The starting design is a nanobody modelled against a bacterial acyl-CoA hydrolase. Structures and outcomes alike are computed predictions, which real binding may not match.

Target sequence: MQQELDSKTMQHHKLVLPEHMNHQGSLFGGYLLMWIDEVAYMTANLHFPGHRFVTIALDNVEFKHRIECGEIICFLALLEKQGNTSLTYRISVTGTREQSDKLLFETRVSFVSVDDKGKKVLLKI

Starting nanobody: QVQLVESGGGLVQSGDSLRLSCTASGRVDSILFVGWYRQAPGKRRELVADILSNGRTDYADSVKGRFTISRDNTKDTVYLQMNSLKPEDTAVYYCNAYDLLDRTLYWGKGTQVTVSS

Computed backbone of the complex, before any changes:
Amino acid sequence: MQQELDSKTMQHHKLVLPEHMNHQGSLFGGYLLMWIDEVAYMTANLHFPGHRFVTIALDNVEFKHRIECGEIICFLALLEKQGNTSLTYRISVTGTREQSDKLLFETRVSFVSVDDKGKKVLLKI
Amino acid sequence: QVQLVESGGGLVQSGDSLRLSCTASGRVDSILFVGWYRQAPGKRRELVADILSNGRTDYADSVKGRFTISRDNTKDTVYLQMNSLKPEDTAVYYCNAYDLLDRTLYWGKGTQVTVSS
């Protein structure tokens, strides 16, 4: 189970462009949060195929570190908690160039498995 | 579905102020952030300010200190207060919103702001 999940867990990279920058030369929060949700969603679908997931929470939104133009940031989504119908992923964002291996941002994304009417569905393990 | 309607644009003179409104309707409880963009003729659309669900705001260098983004959750409305307007601020202003439930970025139709010298 864990070994199979590990084989389906991928690092995802984004190049931070000038158009992403705020007045302090750091990545706008909206771009970062949208990318995090996307990475977490892709990872959940790879780990648990055949489910319809909806994002119900994104925790610990504190922006303590700059993410600079020209950086290549690396996203990693690790399954932290599995309930009967829910998943919680820990998403880490690290630098790969000037801030190599530095943890720039970290949060949790929670999903619920639902049917086509939005009712909770048990996860199939 | 989320629908966004911008209002408050118009023609003003250099140095004037305007307040833009972005009112959301439909499923609004799961919106993660709202952004204001602008697009001048012949230019790329640029993000000028955003506000996150936790209240954090941020601004592009070109508008910092002149524009203020804010939110009134009782009216499902995000405002962009634009002070000390310059001819360079002339553009169509768009709001967008990202909804966590369907992972969709919704856009308004835009509102024209024209600043004469």

Numbering is sequential along each chain. The binder's CDR1 rests on the target's G30, L33 and M34, while CDR2 covers target loop residues N22, H23, F28 and F63. CDR3 reaches the target's helical D37 and Y41 and the strand from F53 to T55. Binder framework residues contribute too: Y37 hydrogen-bonds to target Y31, L47 lies against F28 and Y31, and R44 forms a salt bridge with E19.

Each step mutates the incumbent, the best design so far. Mutated residues are the binder's, and their contact partners are the target's.

Q: In CDR2, L52 touches G29, L33 and F63. In CDR3, R103 lies against D37 and Y41 and hydrogen-bonds to the F53 backbone. Are L52Q and R103L together predicted to favour binding?

A: No, they are strongly unfavourable. The model finds no reliable placement for the binder. Polar glutamine may suit a greasy patch poorly, and leucine's side chain cannot hydrogen-bond, but their effects cannot be separated.

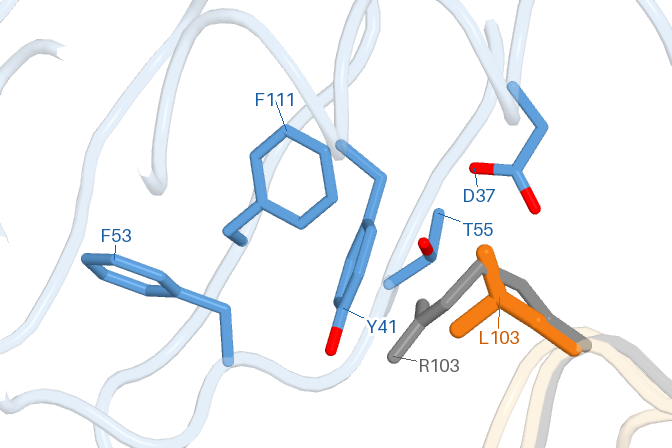
R103L near target D37, Y41 and F53, with the old side chain gray, the new one orange and target residues blue. Dashes in these pictures mark polar contacts in a single prediction; only those that persist from model to model count as bonds in the text.

Q: R56 in CDR2 rests on F63, and R103 on D37 and Y41. Up, down or flat: where do R56N and R103H send predicted binding?

A: Up, and both carry forward. N56 has no stable contact. H103 keeps the Y41 and F53 contacts, hydrogen-bonds to D37 and reaches F111. Binder L100 gains a backbone-to-backbone hydrogen bond with T55, and binder L105 meets M34. A compact ring may seat CDR3 better, though neither mutation is tested alone.

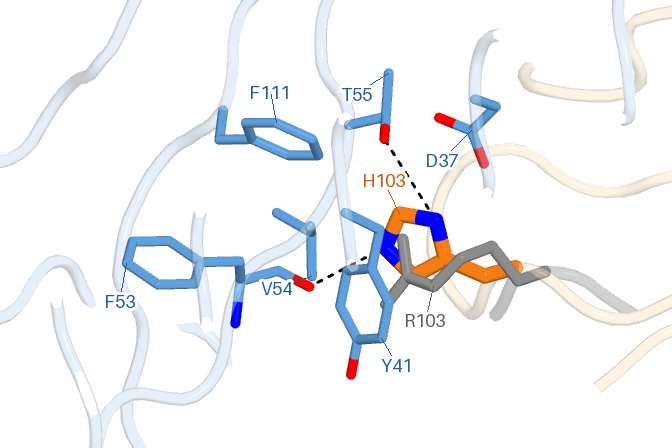
R103H beside target D37, Y41, F53 and F111.

Q: N54 in CDR2 only grazes N60, while H103 engages D37, Y41, F53 and F111. Are N54D and H103R harmful or helpful to the modelled complex?

A: Harmful. D54 merely brushes V61. R103 touches D37 and hydrogen-bonds to Y41 but loses F53 and F111, and the recent gains at binder L100 and L105 vanish. This suggests histidine fits better, although N54D may contribute.

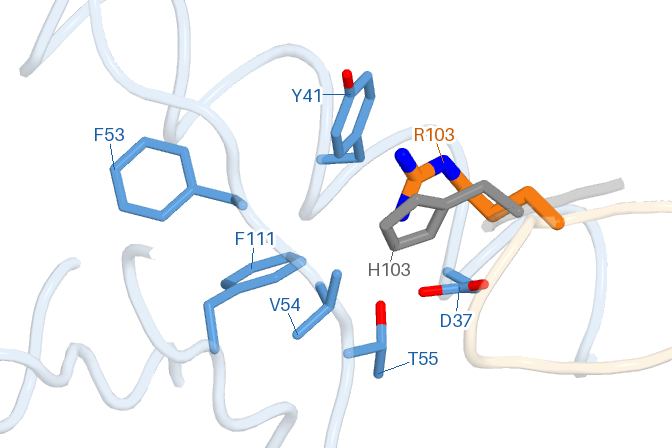
H103R beside target D37, Y41, F53 and F111.

Q: In CDR3, L100 touches D37 and pairs backbones with T55, and L105 rests on M34. Do L100W and L105P strengthen the predicted hold?

A: No, it gets much weaker. W100 keeps a hydrogen bond to T55 and reaches I56, but P105 leaves M34, and binder H103 loses its bond to F53. Tryptophan's bulk or proline's rigidity could be distorting the loop.

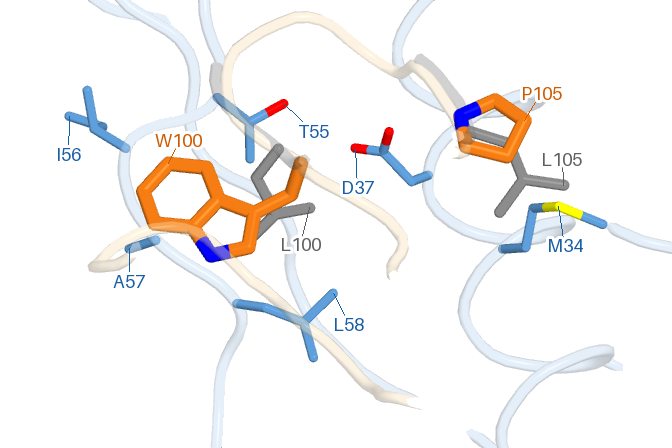
L100W and L105P near target M34, D37, T55 and I56.

Q: D58 in CDR2 hydrogen-bonds to N22 and H23 and touches F28, while L100 pairs with T55. What are D58E and L100P likely to do to modelled binding?

A: Likely diminish it. E58 keeps N22 and F28 but trades H23 for the G29 backbone. P100 touches T55 without the backbone bond. Proline lacks an amide hydrogen and restricts the chain, making it a plausible but unproven cause.

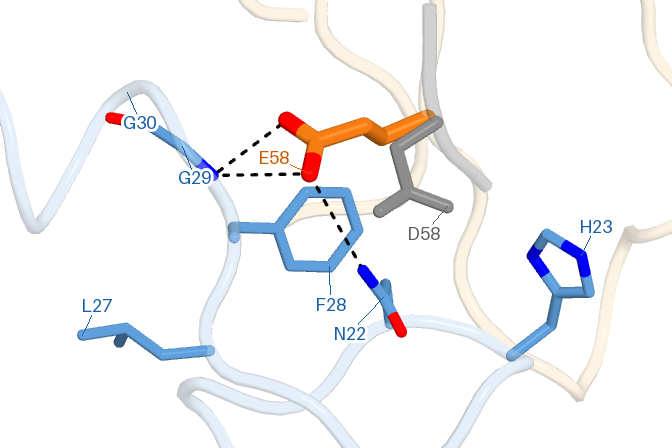
D58E near target N22, H23, F28 and G29.

Q: F33 in CDR1 lies against G30 and M34. Could you say whether F33H is predicted to be favourable?

A: It is neutral, so the incumbent stays. H33 loses M34 but stays on G30 and hydrogen-bonds to its backbone, perhaps an even trade.

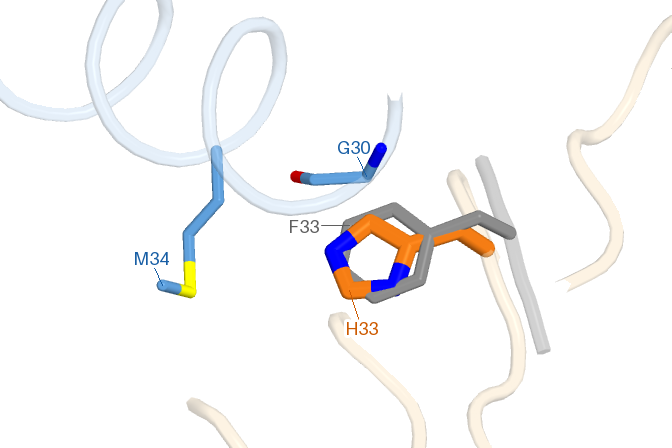
F33H beside target G30 and M34.

Q: D58 still bonds to N22 and H23 and touches F28. Is predicted binding up, down or flat with D58G?

A: Down. Glycine only skims F28, and the hydrogen bonds are gone. This polar target loop seems to need a side chain that can bond to it.

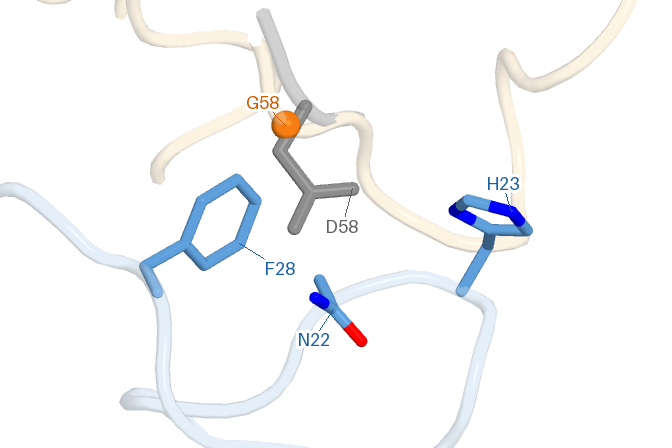
D58G near target N22, H23 and F28.

Q: In the incumbent, L52 sits against G29 and L33. Is L52M expected to harm or help the complex?

A: Harm it, and badly. M52 keeps both partners and adds G30, so the contacts do not explain the drop. Leucine's branched shape may matter more than greasiness alone.

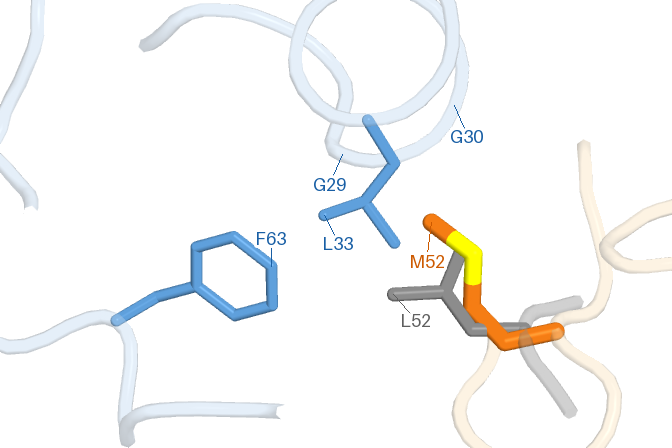
L52M beside target G29, G30 and L33.

Q: L100 touches D37 and T55 and shares a backbone bond with the latter. Does L100M strengthen the computed hold?

A: No, it stays roughly where it was. M100 only rests on T55, so the D37 contact and the backbone bond appear dispensable here.

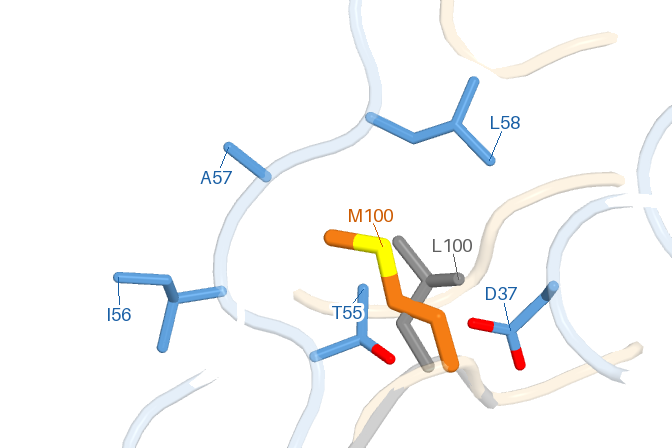
L100M near target D37 and T55.

Q: Y98 in CDR3 lies against M34 and D37 and hydrogen-bonds to D37. What is Y98M likely to do to predicted binding?

A: Likely diminish it sharply. The binder no longer has a dependable position. Methionine offers neither ring nor hydroxyl, which suggests that tyrosine anchors CDR3 on this helix.

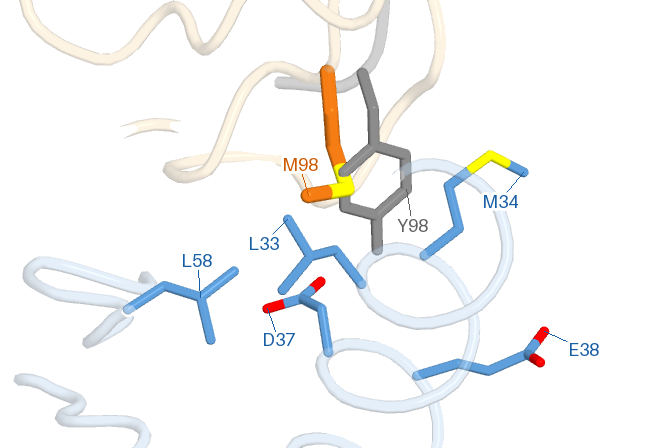
Y98M near target M34 and D37.

Q: Y59 in CDR2 hydrogen-bonds to H23 through its backbone, and L100 touches D37 and T55. Would the model call Y59M with L100I favourable?

A: No, unfavourable. M59 keeps the backbone bonds and leans on H23. I100 retains a hydrogen bond to T55 but loses D37, and binder L105 leaves M34. Isoleucine's branching next to the backbone may shift CDR3, but either mutation could be responsible.

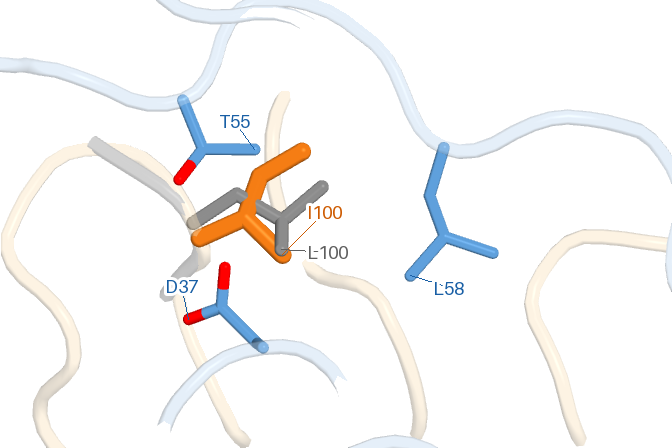
L100I near target D37 and T55.

Q: N56 has no lasting contact, and Y59 holds H23 through its backbone. Up, down or flat for predicted binding with N56R and Y59W?

A: Up, and both enter the incumbent. The restored R56 rests on F63 again. W59 keeps the backbone bonds while adding packing and a side-chain hydrogen bond with H23. Both look useful, so neither takes sole credit.

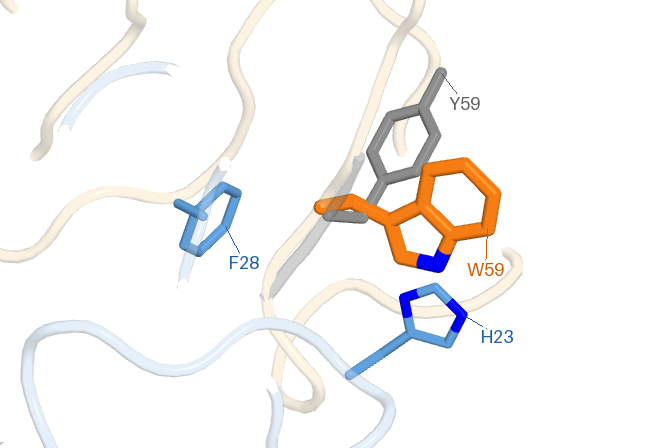
Y59W near target H23 and F28.

Q: D58 bonds to N22 and H23 and touches F28 in this incumbent too. Is D58E alone harmful or helpful in the model?

A: Neither; it is roughly neutral. E58 again exchanges H23 for the G29 backbone, so either acid seems to serve. That points to L100P in the earlier pairing, although the background has changed.

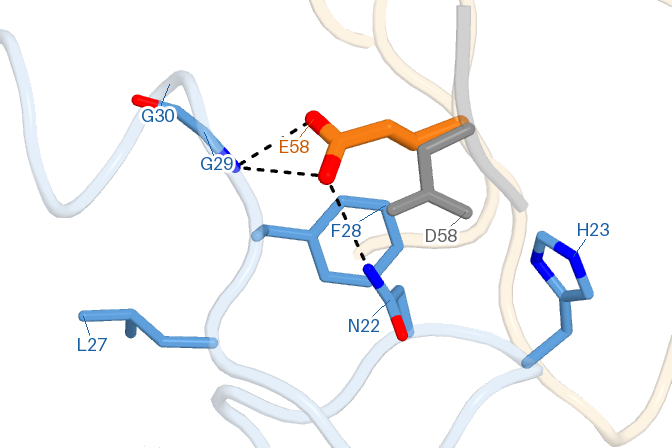
D58E beside target N22, H23, F28 and G29.

Q: L101 in CDR3 rests on V54. Does L101W strengthen the predicted hold?

A: Yes, and it carries forward. W101 keeps V54 and extends to G118 in a target loop. The broad ring probably covers surface beyond leucine's reach.

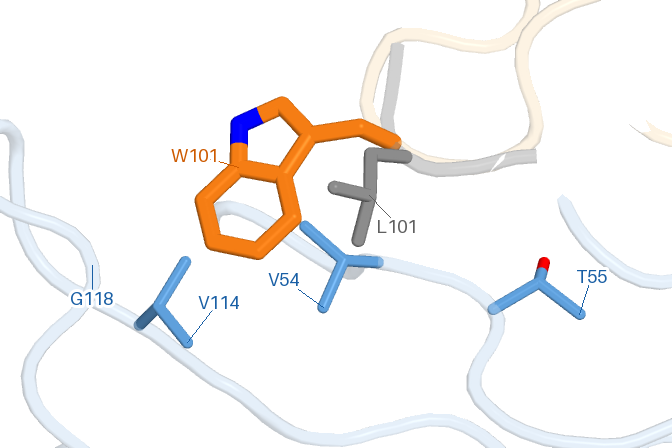
L101W near target V54 and G118.

Q: N54 now grazes V61, and R56 rests on F63. What are N54T and R56Y likely to do to computed binding?

A: Likely nothing, and the incumbent stays. T54 has no persistent partner, while Y56 takes over the F63 contact. That contact apparently needs no positive charge.

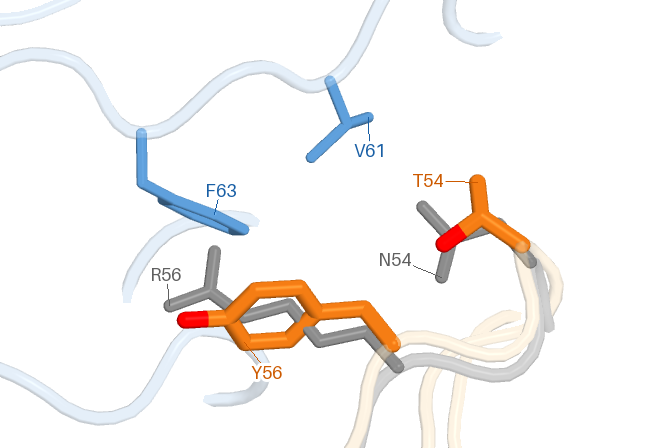
R56Y and N54T near target V61 and F63.

Q: In CDR1, L32 touches L33 and L58, and F33 touches G30 and M34. Are L32I and F33V a favourable pair in the prediction?

A: They are neutral and are not kept. I32 only brushes its partners, and V33 retains just G30. Binder R44 loses its salt bridge with E19, and binder L100 its contact with L58. The contacts do not explain why this costs so little.

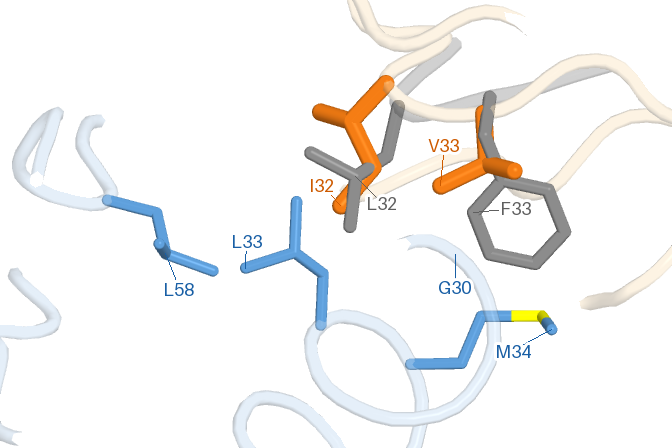
L32I and F33V near target G30, L33, M34 and L58.

The best design overall carries Y59W, L101W and R103H. It is predicted to bind far better than the start, with a confidently modelled interface.

Final nanobody: QVQLVESGGGLVQSGDSLRLSCTASGRVDSILFVGWYRQAPGKRRELVADILSNGRTDWADSVKGRFTISRDNTKDTVYLQMNSLKPEDTAVYYCNAYDLWDHTLYWGKGTQVTVSS

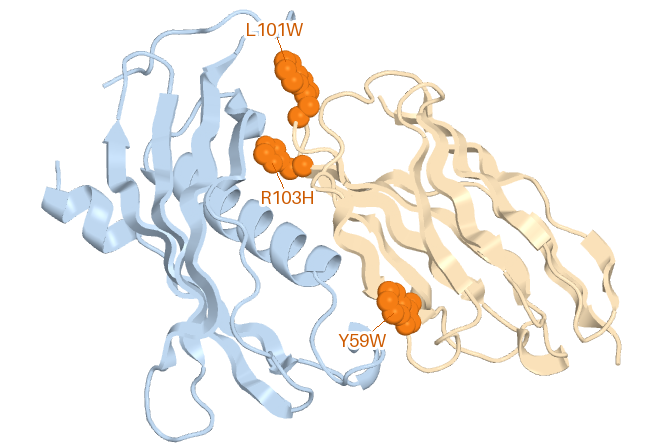
The final complex, with the target pale blue, the binder pale orange and side chains that differ from the start as orange spheres.

The predictions favour a binder that holds both the target's D37 helix with its neighbouring strand and the loop around H23. In CDR3, they favour tyrosine at 98 against target M34 and D37, and a large aromatic at 101 over V54 and G118. On evidence from paired mutations, they prefer histidine at 103 among D37, Y41, F53 and F111. In CDR2, they favour leucine at 52 against target G29 and L33, an acid at 58 for N22, and tryptophan at 59 against H23, the last tested only alongside R56.

Binder positions 32, 33, 54 and 56 appear more tolerant, and 100 accepts leucine or methionine. The predictions argue against methionine at 52 or 98 and glycine at 58. Proline in CDR3 is also suspect, though it appears only in pairs.